# Mutating a minibinder against the iron transporter FeoB

The target was the bacterial Fe(2+) transporter FeoB.

Target sequence: MKPKITVALAGNPNSGKTTIFNNLTGARQHVGNYPGVTVERKEGVRLHGDLEIHIVDLPGTYSLTAYSAEELVARNFIIDEKPDVVVDIIDASKLERNLYLAVQLMELEVPLVLAFNMSDMAKARGYEFDIKKLSKFFGAPIVETIGHKGTGMNELLEAIASLCQEEGA

Starting binder: SEYRKELFEKILDMSEAIGSLDEGITVEDFRELLKEVAKDKVMLKYALVVFYMTLKRIEDRGSKEVINGFYNVIEEYAKEYGIELPQ

Folding the sequences together gives this model.
């Protein structure tokens, strides 16, 4: 089998992370707990081109301060397990609050993709943003998604794949 | 961290006030917040992008003089700390 990569899904509670996880993994899901705690751990596999993508659905958090069990689990996974890519699922209709986690992920210097989810609702609320300029600011590709419609899933997978080619090169 | 949480809430409160065109918020109030936030470059990066996006959303509806005053402060801090804004 060609290269296996590990992708961690991060995001605020209710950012649509679960819907995107289900869209990416479909029936190839596994549910357990993180070691030593009662925090649910969902994992799945997505085949994309030559890649076998192992997706870990991290607990939803507002930050990585590690004050709660969920925050500690999410932070420790990224630091200790060193996923190949972190995807931050951002509710783009509540961008100001959701971007706090994104900036903290930038501080960790992990390969990062931002999924601006609920982008149809964000536009309805008057949000206008230049994806290219924001992507340059975060040092990360930004993909617009509408999780409940499955919109943007292939683009998200392509962004993940592109980051792994850059790391592999 | 506890201090970062306080700054986070102040940044969100200021963003909401500016975004709702609250006439009680002055450019000096804004500058005082950014002065405190700038002690932490990560929080400054967060604040600048949030405030920039807030101003872009309302720039056609508010007082142009006040909005330009906010932009000038943002640009001043971005230049001083080497932060590229999403312009």
């Amino acid at each position: 089998m060609k290269p296996k990569i590990t992708v961690a899904l991060a995001g605020n509670p209710n950012s649509g992370k679960t819907t995107i996880f289900n869209n990416l993994t479909g029936a190839r899901q596994h549910v357990g707990n993180y070691p030593g705690v009662t925090v649910e751990r969902k994992e799945g596999v997505r085949l994309h081109g030559d890649l076998e993508i192992h997706i870990v659905d991290l607990p939803g958090t507002y930050s990585l301060t590690a004050y709660s069990a969920e925050e500690l689990v999410a932070r420790n996974f990224i630091i200790d397990e060193k996923p190949d890519v972190v995807v931050d699922i951002i509710d783009a209709s509540k961008l100001e609050r959701n971007l706090y986690l994104a900036v903290q992920l930038m501080e960790l210097e992990v390969p990062l993709v931002l999924a601006f989810n609920m982008s149809d609702m964000a536009k309805a609320r008057g949000y206008e943003f230049d994806i290219k300029k924001l992507s340059k600011f975060f040092g990360a590709p930004i993909v617009e998604t509408i999780g409940h419609k499955g919109t943007g899933m292939n683009e998200l997978l392509e962004a993940i794949a592109s980051l792994c080619q850059e790391e592999g090169a | 961290s506890e201090y970062r949480k306080e700054l986070f809430e102040k940044i969100l409160d200021m963003s909401e006030a500016i975004g709702s065109l609250d006439e009680g918020i002055t450019v000096e109030d804004f500058r005082e917040l950014l002065k405190e936030v700038a002690k932490d470059k990560v929080m400054l990066k967060y604040a600048l992008v949030v405030f920039y996006m807030t101003l872009k959303r309302i720039e056609d509806r508010g007082s142009k003089e006040v909005i330009n005053g906010f932009y000038n402060v943002i640009e001043e801090y971005a230049k001083e700390y080497g932060i590229e804004l999403p312009q």

All structures and binding outcomes here were computed predictions, not laboratory measurements.

## p.Ser1Gly and p.Tyr46Trp

Binder Ser1 grazed target Tyr67. Tyr46, in binder helix 3, hydrogen-bonded to the target's Glu96 backbone and rested against Leu99, Tyr100 and Val103.

The mutant was predicted to diminish binding, so the starting design remained the current lead. Trp46 kept tyrosine's contacts, Gly1 had no steady partner, and binder Glu84 lost its salt bridge to target Lys136. Neither mutation could be singled out as the cause.

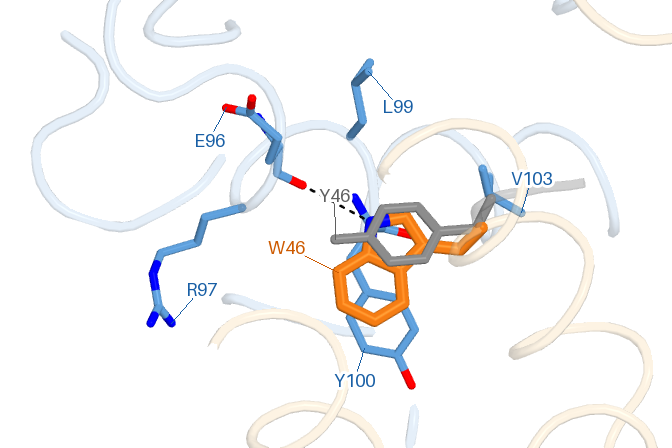
p.Tyr46Trp near target Glu96, Leu99, Tyr100 and Val103, with the old side chain gray, the new one orange and target residues blue. Here and below, any dashes link polar atoms that lie close in one sampled model; some don't hold up in repeat predictions, and the text doesn't count them.

## p.Arg57Lys and p.Gln87Glu

Arg57, in binder helix 3, formed a salt bridge with target Glu96, while the terminal Gln87 made a backbone hydrogen bond to target Lys133.

Predicted binding was essentially unchanged, and neither mutation was kept. Glu87 preserved the backbone bond. Lys57 only brushed target Gly126 and Tyr127, suggesting that the salt bridge was dispensable.

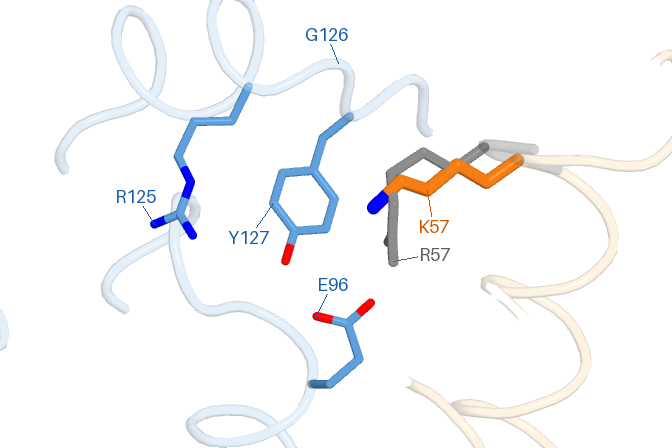
p.Arg57Lys with target Glu96, Gly126 and Tyr127.

## p.Arg57Phe and p.Ile83Val

Binder Arg57 had paired with target Glu96, and the loop residue Ile83 lightly touched target Phe137.

These mutations were predicted to diminish binding and were dropped. Phe57 leaned on target Tyr127, and Val83 stayed peripheral. Binder Ser1 gained a backbone bond to target Tyr67, but the salt bridges from binder Arg4 to target Glu107 and binder Glu84 to target Lys136 disappeared. A positive side chain may have suited the acidic Glu96 neighborhood better than a ring.

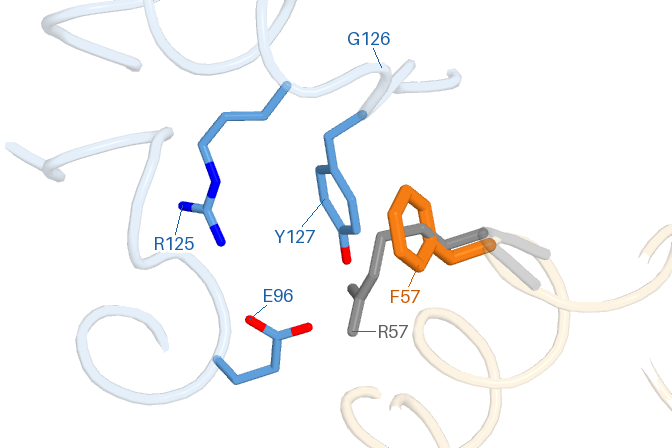
p.Arg57Phe with target Glu96 and Tyr127.

## p.Tyr46Lys and p.Val49Arg

Binder Tyr46 lay against target Leu99, Tyr100 and Val103, and Val49, a turn further along, against target Phe137.

The pair was predicted to diminish binding and was set aside. The binder docked differently: Lys46 met target Tyr100 and Gln104 and formed a salt bridge with Glu107, while Arg49 lay on target Val103. Burying charges is costly, which probably disfavored the original placement on this hydrophobic surface.

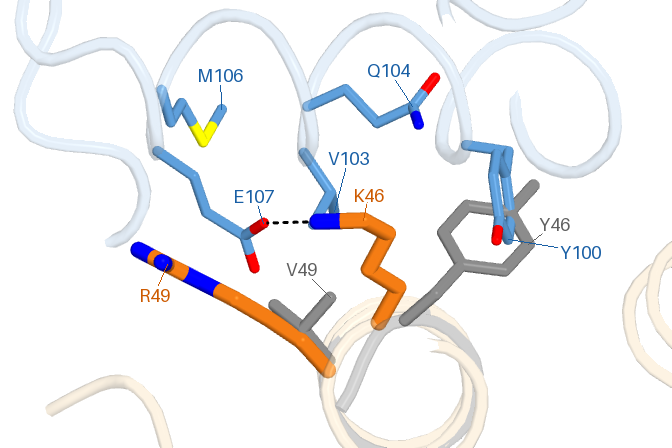
p.Tyr46Lys and p.Val49Arg near target Tyr100, Val103, Gln104 and Glu107, with the old binder laid onto the new pose.

## p.Glu84Asp and p.Pro86Glu

In the binder's tail, Glu84 paired with target Lys136, and Pro86 nestled against target Lys133, Leu134 and Phe137.

Binding was predicted to stay about level, and the current lead stood. Asp84 merely skimmed target Phe137, and Glu86 made no lasting contact, so the original tail contacts apparently contributed little.

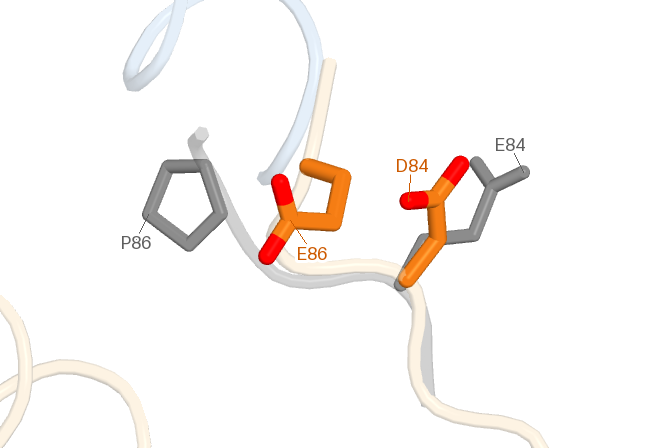
p.Pro86Glu and p.Glu84Asp, with the old binder laid onto the new pose and no target residue close enough to draw.

## p.Glu2Asn and p.Tyr46Phe

Glu2, in binder helix 1, grazed target Tyr67, while binder Tyr46 donated a hydrogen bond to the target's Glu96 backbone.

This mutant, predicted to diminish binding, was discarded. Asn2 behaved like glutamate. Phe46 held target Leu99 and Val103 but lost Tyr100 and the hydrogen bond. The missing hydroxyl was the likely cause, apparently outweighing new packing of binder Met53 on target Phe129 and binder Ile83 on target Phe137.

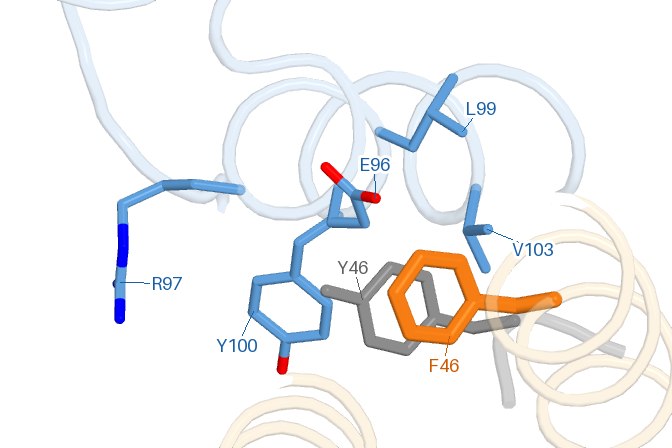
p.Tyr46Phe with target Glu96, Leu99, Tyr100 and Val103.

## p.Met43Phe and p.Val50Phe

On binder helix 3, Met43 touched target Tyr100, and Val50 touched target Glu96.

The mutations were predicted to diminish binding sharply and were rejected. No reliable docking arrangement emerged, leaving no contacts to interpret. One or both rigid rings may have been too bulky to fit.

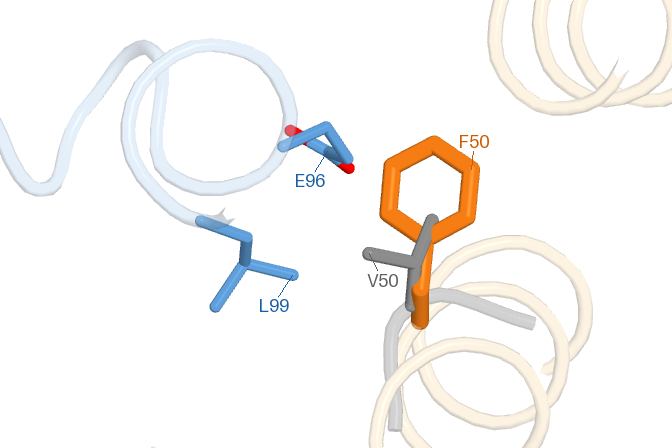
p.Val50Phe with target Glu96 and Leu99.

## p.Tyr46Trp and p.Glu84Lys

Binder Tyr46 combined hydrophobic packing with its bond to the target's Glu96 backbone, and binder Glu84 paired with target Lys136.

Together these mutations were predicted to boost binding greatly, and the mutant became the current lead. Trp46, whose ring NH can donate a hydrogen bond, kept tyrosine's partners, while Lys84 only brushed target Phe137. Binder Lys45 now lay on target Val103 and took over the Glu107 salt bridge from binder Arg4. Binder Met53 reached target Phe129, although binder Met43 left target Tyr100.

Because p.Tyr46Trp had fared poorly alongside p.Ser1Gly, tryptophan alone could not be credited. The combination may have seated helix 3 more favorably.

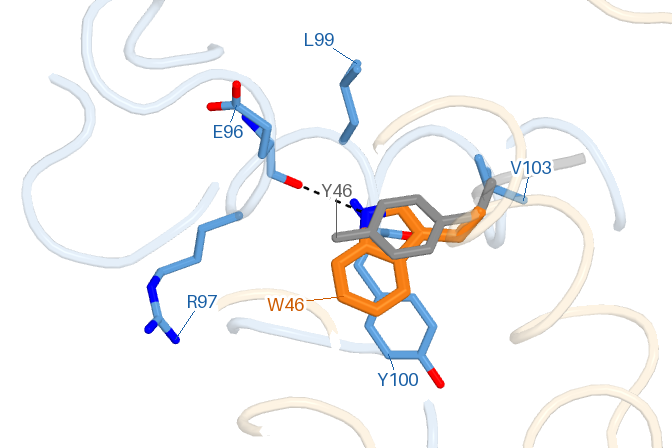
p.Tyr46Trp with target Glu96, Leu99, Tyr100 and Val103.

## p.Met53Thr and p.Arg57Tyr

In the current lead, Met53 lay among target Leu95, Leu99, Phe129 and Leu134, and Arg57 paired with target Glu96.

The prediction was for steeply diminished binding, and both mutations were dropped. Thr53 only skimmed target Leu134, Phe137 and Phe138, while Tyr57 settled on target Phe129 and Leu134. Despite some packing gained elsewhere, short, polar threonine probably underfilled the hydrophobic pocket. Losing the positive charge at 57 may have added to the cost.

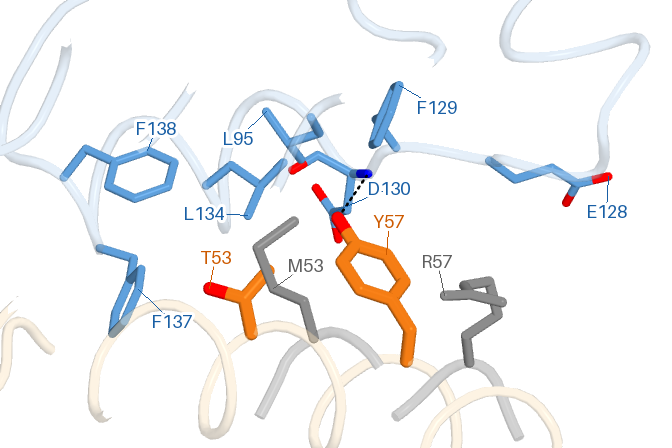
p.Met53Thr and p.Arg57Tyr with target Leu95, Phe129, Leu134, Phe137 and Phe138.

## p.Val42Ser and p.Lys45Arg

Binder Val42 rested on target Glu107. Binder Lys45 formed a salt bridge with that glutamate and lay along target Val103 and Phe137.

Predicted binding hardly moved, so the current lead was retained. Ser42 hydrogen-bonded to target Glu107, perhaps offsetting its lost packing. Arg45 reproduced lysine's contacts, as befits another long, positive side chain.

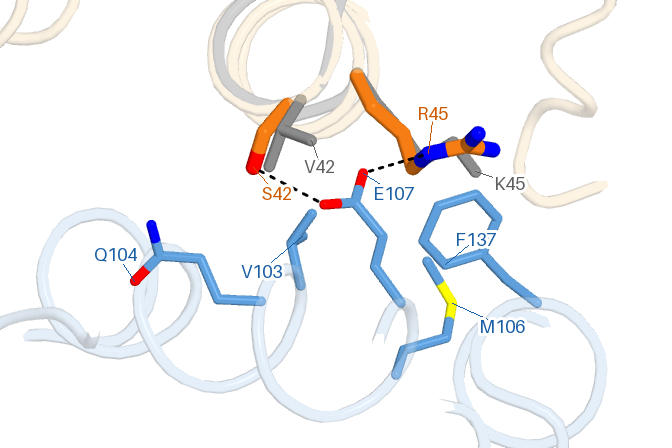
p.Lys45Arg and p.Val42Ser with target Val103, Glu107 and Phe137.

## p.Phe8Tyr and p.Leu85Met

Phe8, in binder helix 1, sat against target Arg97 and Tyr100, and the tail's Leu85 grazed target Phe137.

This combination was predicted to diminish binding and was not kept. Met85 remained marginal, and Tyr8 held only target Tyr100. Binder Met43 regained that tyrosine too, but binder Glu9 lost its salt bridge to target Arg97, and binder Leu12 left target Glu96. A looser hold by helix 1 may explain the decline.

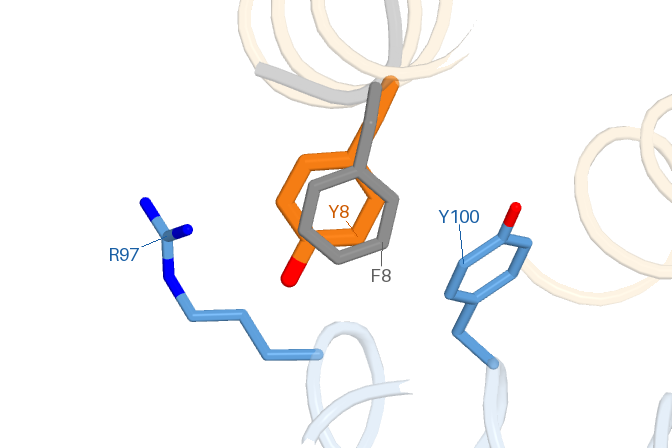
p.Phe8Tyr with target Arg97 and Tyr100.

## p.Ser1Tyr and p.Phe8Tyr

Binder Ser1 made a backbone hydrogen bond to target Tyr67, and binder Phe8 contacted target Arg97 and Tyr100.

No appreciable change in binding was predicted, and the current lead stayed. Tyr1 found no steady partner, and binder Met53 lost target Phe129. This time Tyr8 kept both of phenylalanine's partners and hydrogen-bonded to the target's Arg97 backbone, so tyrosine seemed tolerable when it stayed seated.

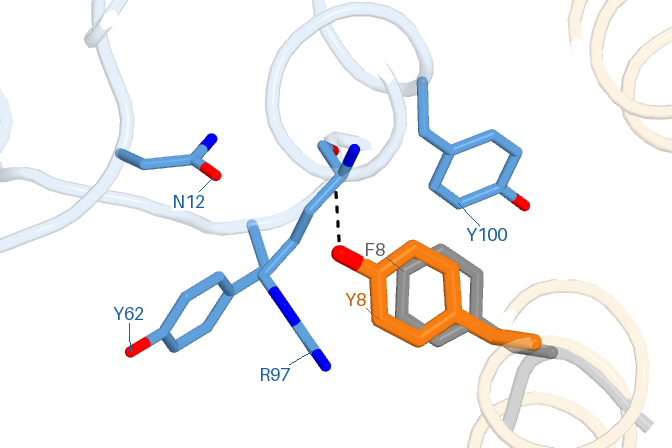
p.Phe8Tyr with target Asn12, Tyr62, Arg97 and Tyr100.

## p.Arg4Ser and p.Phe8Trp

Binder Arg4 lightly touched target Thr65, Tyr67 and Tyr100, while binder Phe8 lay against target Arg97 and Tyr100.

The pair was predicted to diminish binding severely and was rejected. Ser4 grazed target Tyr100, Trp8 packed against it alone, and the binder shifted. New polar links formed from binder Glu16 to target Arg97 and binder Thr54 to target Glu96. However, binder Leu12 left target Glu96, and binder Lys45 lost target Val103 and Glu107. The larger ring may have pushed the helices out of place.

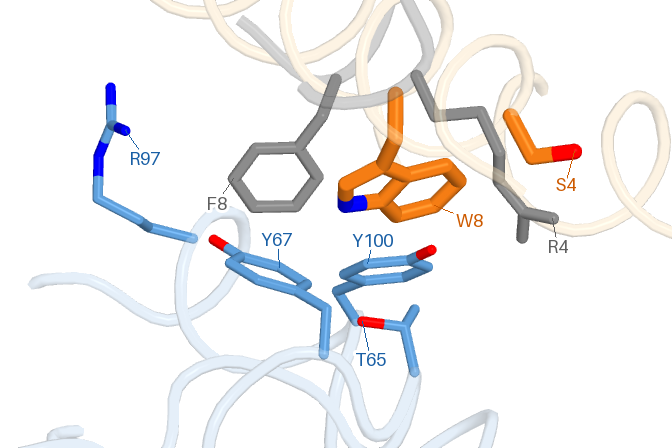
p.Phe8Trp and p.Arg4Ser with target Thr65, Tyr67, Arg97 and Tyr100.

## p.Ser15Ala and p.Lys84Arg

Ser15, in binder helix 1, had no steady target contact, and binder Lys84 only brushed target Phe137.

Predicted binding was greatly diminished, and the mutant was abandoned. Ala15 and Arg84 mirrored the residues they replaced, so the contacts did not explain the result.

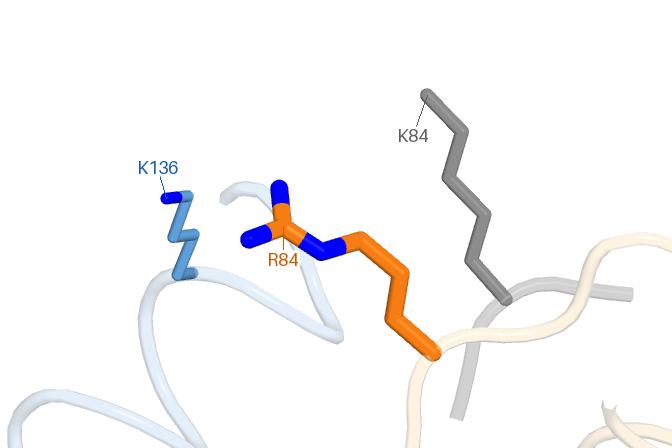
p.Lys84Arg with target Lys136.

## p.Val42Ile and p.Val49Leu

On binder helix 3, Val42 touched target Glu107, and Val49 touched target Phe137.

These mutations were predicted to boost binding, and the mutant became the current lead. Both residues kept their partners, with Ile42 also reaching target Gln104 and Leu49 reaching target Phe138. Binder Met43 regained target Tyr100, while binder Pro86 lost target Leu134. The slightly larger side chains probably filled spare room, though their separate contributions were unknown.

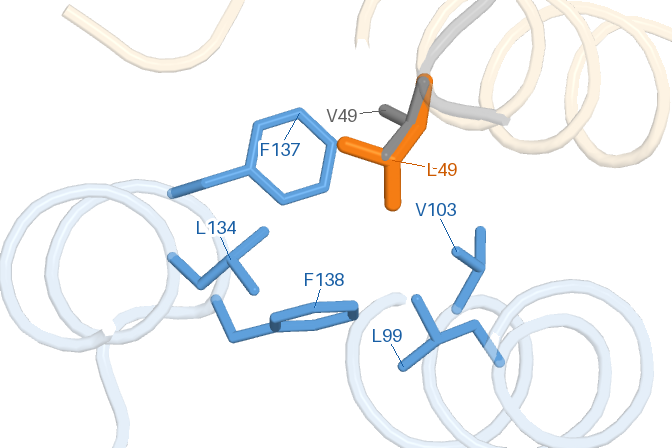
p.Val49Leu with target Leu99, Val103, Leu134, Phe137 and Phe138.

## The final design

The best design carried p.Val42Ile, p.Tyr46Trp, p.Val49Leu and p.Glu84Lys. It was predicted to bind far better than the starting binder, with a confidently modelled interface.

Final binder: SEYRKELFEKILDMSEAIGSLDEGITVEDFRELLKEVAKDKIMLKWALLVFYMTLKRIEDRGSKEVINGFYNVIEEYAKEYGIKLPQ

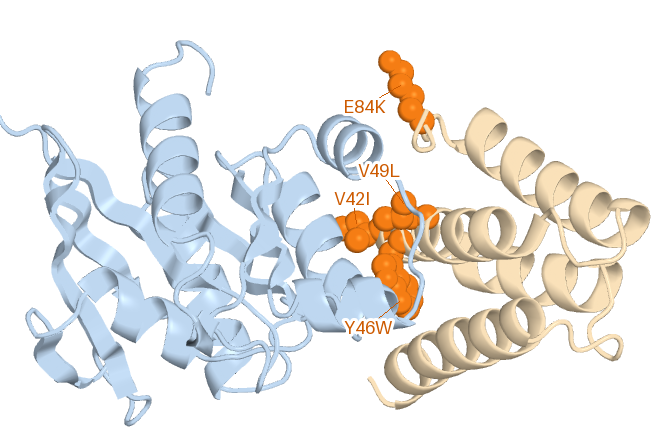
The final complex, with the target pale blue, the binder pale orange and side chains that differ from the start as orange spheres.

## What FeoB wants from a binder

The predictions favored an interface built on binder helix 3. Position 46 suited an aromatic hydrogen-bond donor that covered target Leu99, Tyr100 and Val103 and reached the Glu96 backbone. Leu49 and Met53 supplied hydrophobic reach toward target Phe137 and Phe138, and toward Leu95, Leu99 and Phe129, respectively. Near target Glu107, the favored residues were isoleucine at 42 and lysine or arginine at 45.

On binder helix 1, Phe8, supported by Glu9 and Leu12, held the target's surface around Arg97. The tail's contacts seemed less important, although Lys84 accompanied the largest predicted gain.

The predictions disfavored charges at binder positions 46 and 49, phenylalanine at 43, 46 or 50, threonine at 53, aromatics at 57, tryptophan at 8, and p.Ser15Ala with p.Lys84Arg. Every mutation was tested in a pair, so these preferences remained inferences.